Client: This site on a MarR family transcriptional regulator mixes oily helical surfaces with acidic and basic side chains. How does a binder cover the former while accommodating the latter?
The target is: MSDLKFKEINLQKGQFTFLTRICENQGTNQIDLSNLLKVDKTTTTKAIQKLIEAGYIEKKRDDIDKRMWRLYPKEKALKTYTFIIEEENRNIQACINNFSEEEKKLVSKLIKKMRKNIENDWKEIKNF
The starting 92-residue minibinder is: SDSDSRKRFLKILENGIKGAENAMKFIKKLGKKGGGSSSASAAAAVILLSILAAAREAKRELKKSNKDVDIEEIYAAVADKMERYEREIMNS

This is the structural model for those sequences.
């Protein structure tokens, strides 16, 4: 259990993913977030509402396109993001501390291959 | 249908788990062949095991209850974890 996550305390596991992407892409919108994560707009809308209700993010109408809502992290989200992501990054770096550059490339490539295989099958299910 | 999508996603997770296991075996073979640092092979296996543990937990959650589990959120969490490991490994 090296991966302590605040989302297990206050958030469902899937909602943490939306939180971190909003922190990394401040001012994003629901459509771009759904496309980035390859999930339905309904799923994104539900996750955003739960994050708003829990005080993690806020939604602001776009100044130019009034039909668009932009998503911004509140301080609570940025603090949670920092704790969880910095811990995860430290754990990853500790695991690869003595890796050569070639070993890092190999492991990263294998993980990417696994992710792409899963993504391809997922797209067939969701027609993305 | 949602029931069909759940079954297909469970199969995806099972195949992903098999893929991670095969990747670990491949890395272990490279460590033996090289006669070099087995710690790098072990550390790579630890990273893959962490991803595998997340996938296995997702599989258990899908099997327990339809009402409390969103397959979209599970997919997003697993895919995001893999992508973050990919980036952070190359970030040093």
């Amino acid at each position: 259990m090296s991966d302590l996550k605040f989302k297990e305390i206050n958030l469902q596991k899937g909602q943490f993913t939306f939180l971190t992407r909003i922190c990394e892409n401040q001012g994003t919108n629901q459509i771009d977030l759904s496309n980035l994560l390859k999930v339905d707009k309904t799923t994104t809308t539900k996750a955003i509402q739960k994050l708003i209700e829990a005080g993690y993010i806020e939604k602001k109408r776009d100044d130019i396109d009034k039909r668009m809502w932009r998503l911004y992290p509140k301080e609570k989200a940025l603090k949670t993001y920092t704790f969880i992501i910095e811990e995860e990054n430290r754990n990853i770096q500790a695991c690869i501390n003595n890796f050569s550059e070639e070993e890092k490339k190999l492991v990263s490539k294998l993980i990417k291959k696994m992710r792409k295989n899963i993504e391809n099958d997922w797209k067939e299910i969701k027609n993305f | 249908s949602d029931s069909d999508s759940r079954k297909r996603f469970l199969k995806i997770l099972e195949n992903g788990i098999k893929g991670a296991e095969n990747a670990m075996k491949f890395i272990k073979k490279l460590g033996k062949k090289g006669g070099g640092s087995s710690s790098a092979s072990a550390a790579a296996a630890v990273i893959l095991l962490s991803i595998l543990a997340a996938a296995r937990e997702a599989k258990r959650e899908l099997k327990k209850s339809n009402k409390d589990v969103d397959i979209e959120e599970i997919y997003a969490a697993v895919a995001d974890k893999m992508e973050r490991y990919e980036r952070e490994i190359m970030n040093s």

Consultant: We can compare each candidate with the current lead, the best design up to that point. All structures and effects here come from computational predictions, not measurements.

Client: Take E to D at position 72, in binder helix 3. The glutamate touches target V39, D40, T43 and W122, hydrogen-bonds to the D40 backbone and forms a salt bridge with K126. What would you anticipate for binding?

Consultant: A predicted improvement, so this becomes the current lead. Aspartate keeps the hydrogen bond and salt bridge but no longer presses against target D40, though their negative charges remain close. Binder D70 also meets target T43. The shorter acid probably fits more comfortably.

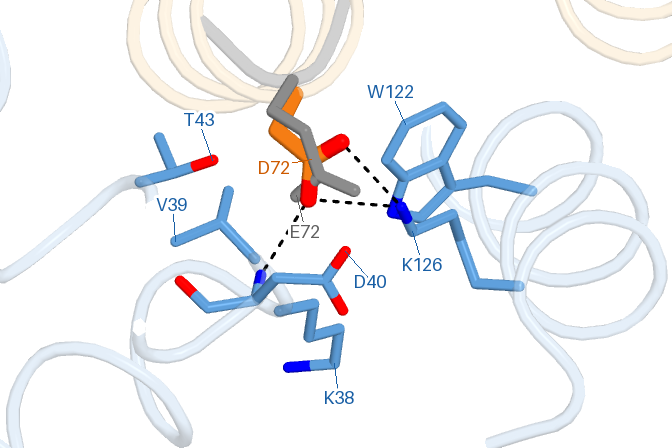
E to D at position 72, with the old side chain gray, the new one orange, and target residues including D40, W122 and K126 blue. Only one of the repeated predictions is pictured each time, with dashes for its possible hydrogen bonds; some don't hold up in repeat predictions, and the text doesn't count them.

Client: In binder helix 1, F9 rests against target W122. Does F to Y at position 9 leave binding better or worse?

Consultant: Worse, by prediction, so phenylalanine stays. Tyrosine touches the same tryptophan, and the contacts don't explain the decline. Its hydroxyl may be awkward in a nonpolar setting.

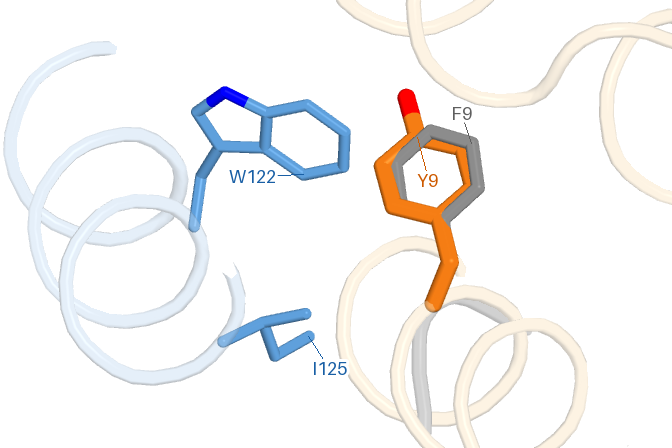
F to Y at position 9, beside target W122 and I125.

Client: Binder I89, in helix 3, contacts target I96 and K104. Would you expect I to L at position 89 to destabilise the complex?

Consultant: No, modelled stability stays about the same, and the replacement isn't kept. Leucine retains target I96 and exchanges K104 for V107 and S108. Hydrogen bonds form and break elsewhere, so gains and losses may cancel.

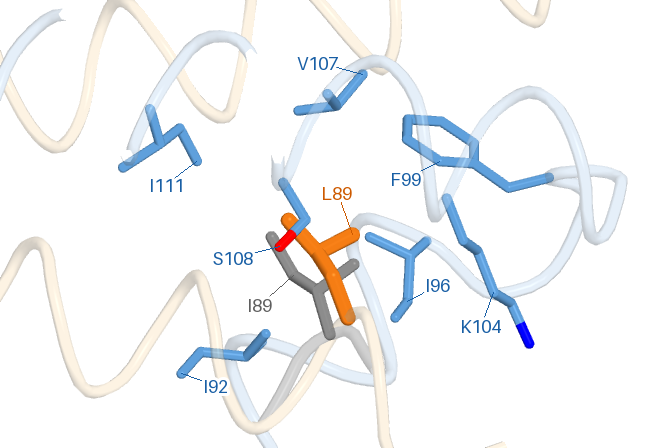
I to L at position 89, among target I96, K104, V107 and S108.

Client: Binder V46, in helix 2, only grazes target C95. Does V to R at position 46 enhance predicted affinity?

Consultant: Yes, predicted affinity rises, and arginine is carried forward. It too only grazes the cysteine, so direct contact offers little explanation. Binder I27 gains target L106 while binder A20 loses target M114, suggesting a small shift in how the helices sit.

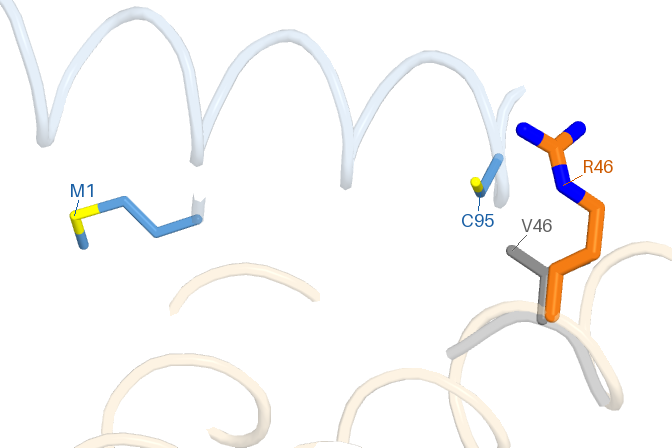
V to R at position 46, with target M1 and C95.

Client: In helix 3, binder D80 touches target T17 and pairs with R21. What would you anticipate from D to S at position 80?

Consultant: An improvement in computed binding, and serine joins the current lead. It gives up the salt bridge and merely brushes target T17, R21 and L37. Binder R84 leaves target T20 and the like-charged R21, and takes over from binder K81 in pairing with target E88. That rearrangement may outweigh the lost bridge.

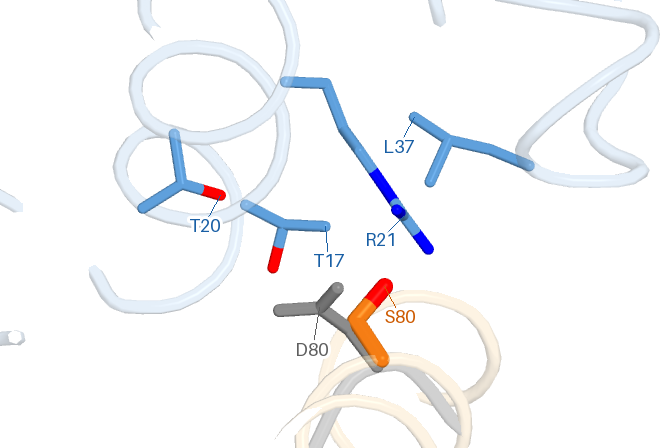
D to S at position 80, near target T17, T20, R21 and L37.

Client: Binder I51, in helix 2, lightly touches target I111 and M114. Is binding better or worse with I to V at position 51?

Consultant: Worse in the prediction, so isoleucine remains. Valine actually makes firmer contact with target I111, so the contacts don't account for this. Losing a carbon might loosen the binder's own core.

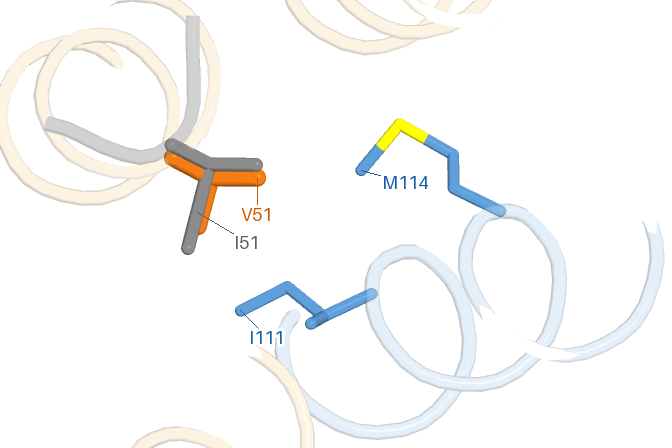
I to V at position 51, with target I111 and M114.

Client: Binder Y85, in helix 3, lies against target E88 and I92. Would Y to F at position 85 destabilise the complex?

Consultant: Yes, the complex is predicted to be less stable, and tyrosine stays. Phenylalanine keeps both neighbours, leaving the cause uncertain. The hydroxyl may suit the partly polar surroundings of the target's glutamate.

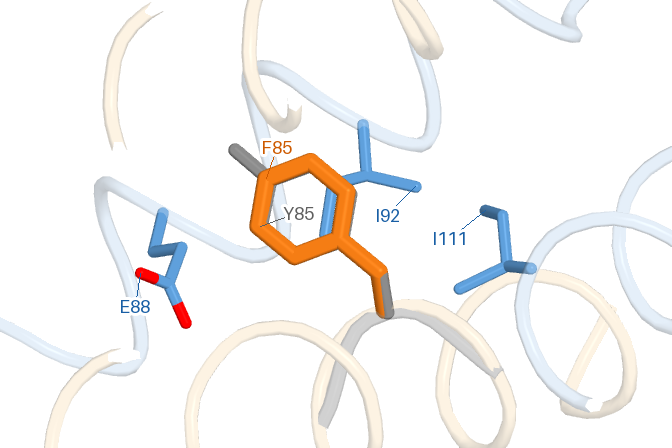
Y to F at position 85, beside target E88, I92 and I111.

Client: In helix 1, binder I27 sits against target L106 and L110. Does I to E at position 27 enhance modelled affinity?

Consultant: No, modelled affinity falls sharply, and the candidate is dropped. Glutamate finds no lasting contact with the target, and binder helix 2 loses contacts with target C95, N98 and F99. The leucines probably cannot compensate a charged group for the water it would shed beside them.

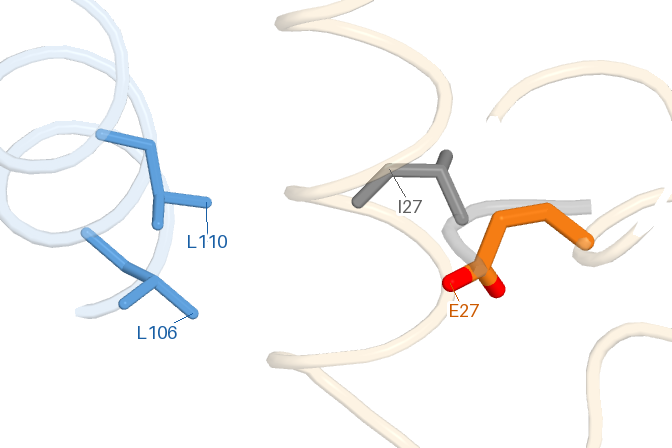
I to E at position 27, with target L106 and L110.

Client: Binder M82, in helix 3, reaches target I111, R115 and I118. What do you anticipate for M to L at position 82?

Consultant: A large decline in predicted binding, so methionine is retained. Leucine holds target I111 and R115 but loses I118. Both side chains are hydrophobic, yet the branched leucine apparently lacks methionine's reach and flexibility.

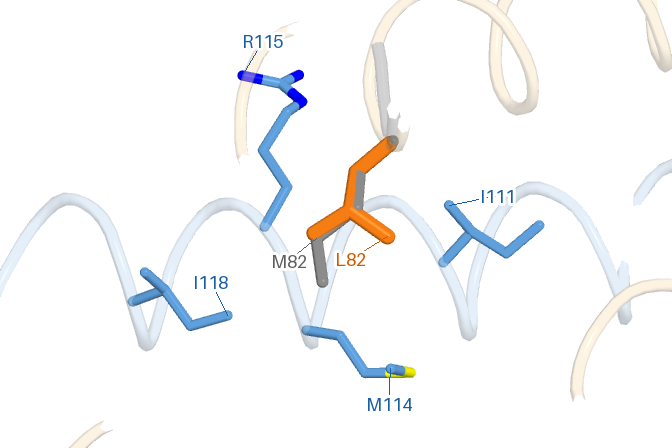
M to L at position 82, among target I111, M114, R115 and I118.

Client: Binder E86, in the same helix, touches target I111 and K112, makes a backbone hydrogen bond with S108 and pairs with R115. Is E to S at position 86 better or worse?

Consultant: Predicted binding is worse, so glutamate stays. Serine preserves those contacts except the salt bridge, and binder E83 also loses contact with target R115. The missing charge pair is the likely cost.

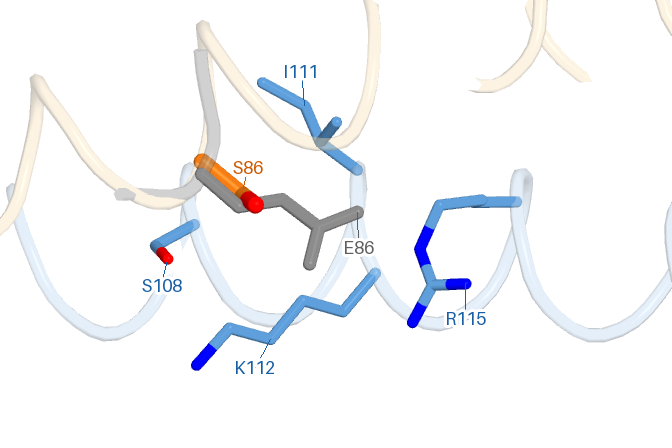
E to S at position 86, near target S108, I111, K112 and R115.

Client: Binder L30, in helix 1, just skims target L106. Would L to M at position 30 destabilise the complex?

Consultant: No, computed stability is essentially unchanged, and the current lead stands. Methionine also just skims that leucine, so this position may be too peripheral to distinguish similar oily side chains.

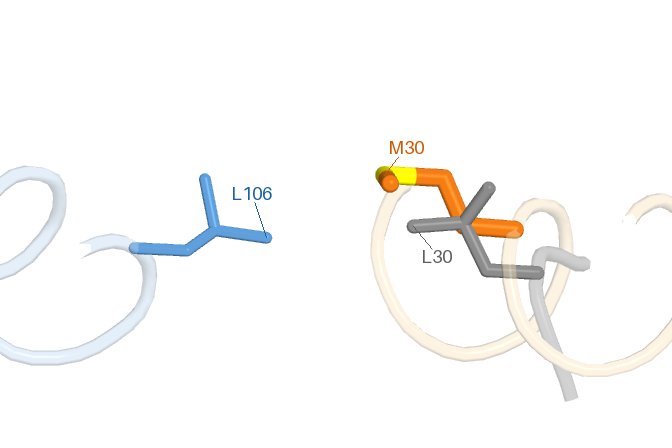
L to M at position 30, beside target L106.

Client: Binder R87, in helix 3, pairs with target E24 but sits near the positive target R21. Does R to L at position 87 enhance expected affinity?

Consultant: No, expected affinity diminishes, so arginine remains. Leucine has no consistent target partner, and binder M82 and M90 lose target I111 and K104 respectively. Despite new polar contacts to target E88, the arginine's salt bridge seems worth the nearby repulsion.

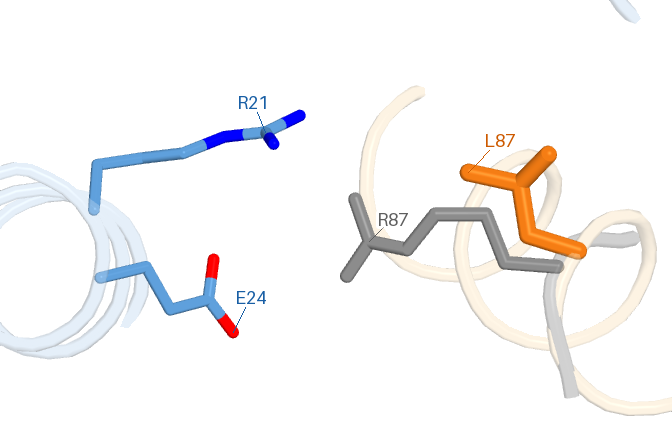
R to L at position 87, with target R21 and E24.

Client: Early in helix 3, binder E73 touches target G14 and T43. What would you anticipate from E to K at position 73?

Consultant: Essentially no change in predicted binding, and it isn't adopted. Lysine keeps both contacts while approaching the like-charged target K50. Tolerance of a reversal suggests that charge matters little here.

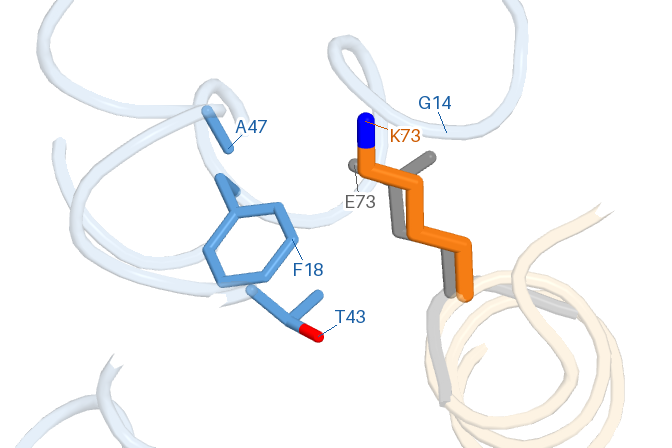
E to K at position 73, near target G14, F18, T43 and A47.

Client: Binder D70, in a loop, touches and hydrogen-bonds to target T43. Does D to P at position 70 leave binding better or worse?

Consultant: Neither; modelled binding looks about equal, so aspartate stays. Proline keeps the contact without the hydrogen bond, and binder I47 gains target V107. That bond may be worth little, or a stiffer loop may offset its loss.

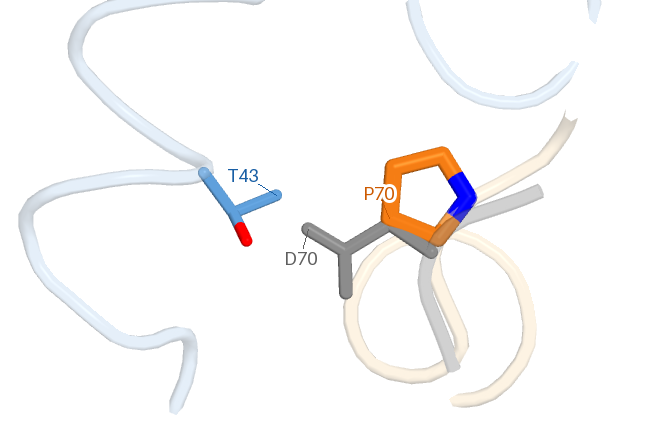
D to P at position 70, beside target T43.

Client: In helix 2, binder A43 nestles against target C95 and F99. Would A to G at position 43 destabilise the complex?

Consultant: No, the complex is predicted to be stabilised, and glycine enters the current lead. It makes only faint contact with those residues, so the contacts don't explain the gain. Glycine usually costs helix stability, but removing the methyl group might relieve crowding.

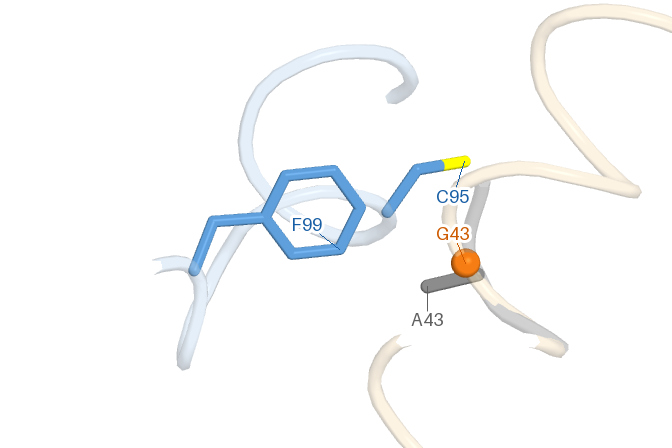
A to G at position 43, with target C95 and F99.

Client: The binder's own E88, in helix 3, touches target N89 and I92 and hydrogen-bonds to Q93 through backbone and side chain. Does E to W at position 88 enhance computed affinity?

Consultant: No, computed affinity is comparable, and glutamate is kept. Tryptophan retains those neighbours and a hydrogen bond to target Q93 but loses the backbone bond. Its extra bulk apparently brings no net benefit on this partly polar surface.

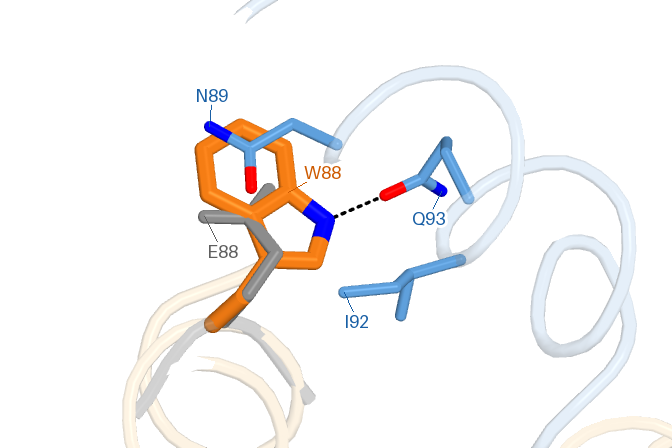
E to W at position 88, near target N89, I92 and Q93.

Client: Which design comes out best overall?

Consultant: The one combining E to D at position 72, V to R at position 46, D to S at position 80 and A to G at position 43. Its predicted binding is far better than the starting design's, and its interface is modelled with confidence.
Its sequence is: SDSDSRKRFLKILENGIKGAENAMKFIKKLGKKGGGSSSASAGAARILLSILAAAREAKRELKKSNKDVDIDEIYAAVASKMERYEREIMNS

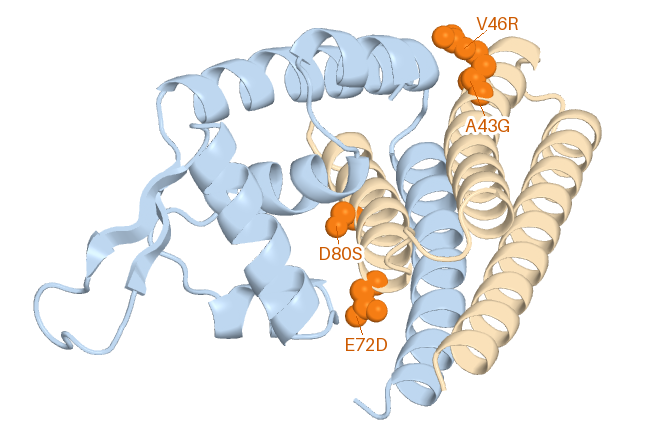
The whole final complex, with the target pale blue, the binder pale orange and side chains that differ from the start as orange spheres.

Client: So what does this target want from a binder?

Consultant: The predictions favor well-fitted hydrophobic side chains, above all binder I27 by target L110 and binder M82 stretching between target I111 and I118. They also prefer phenylalanine at binder position 9 against target W122, tyrosine at 85 and isoleucine at 51.

Around those contacts, they favor specific charge pairs along helix 3: binder D72 with target K126, binder E86 with target R115, and binder R87 with target E24. Small residues suit binder positions 43 and 80, and arginine suits 46, for less certain reasons. Binder positions 30, 70, 73, 88 and 89 tolerate the replacements tried.

The predictions argue against putting an acid beside the target's leucines, removing the salt bridges at binder positions 86 and 87, or assuming that similar hydrophobic side chains are interchangeable, especially at binder position 82.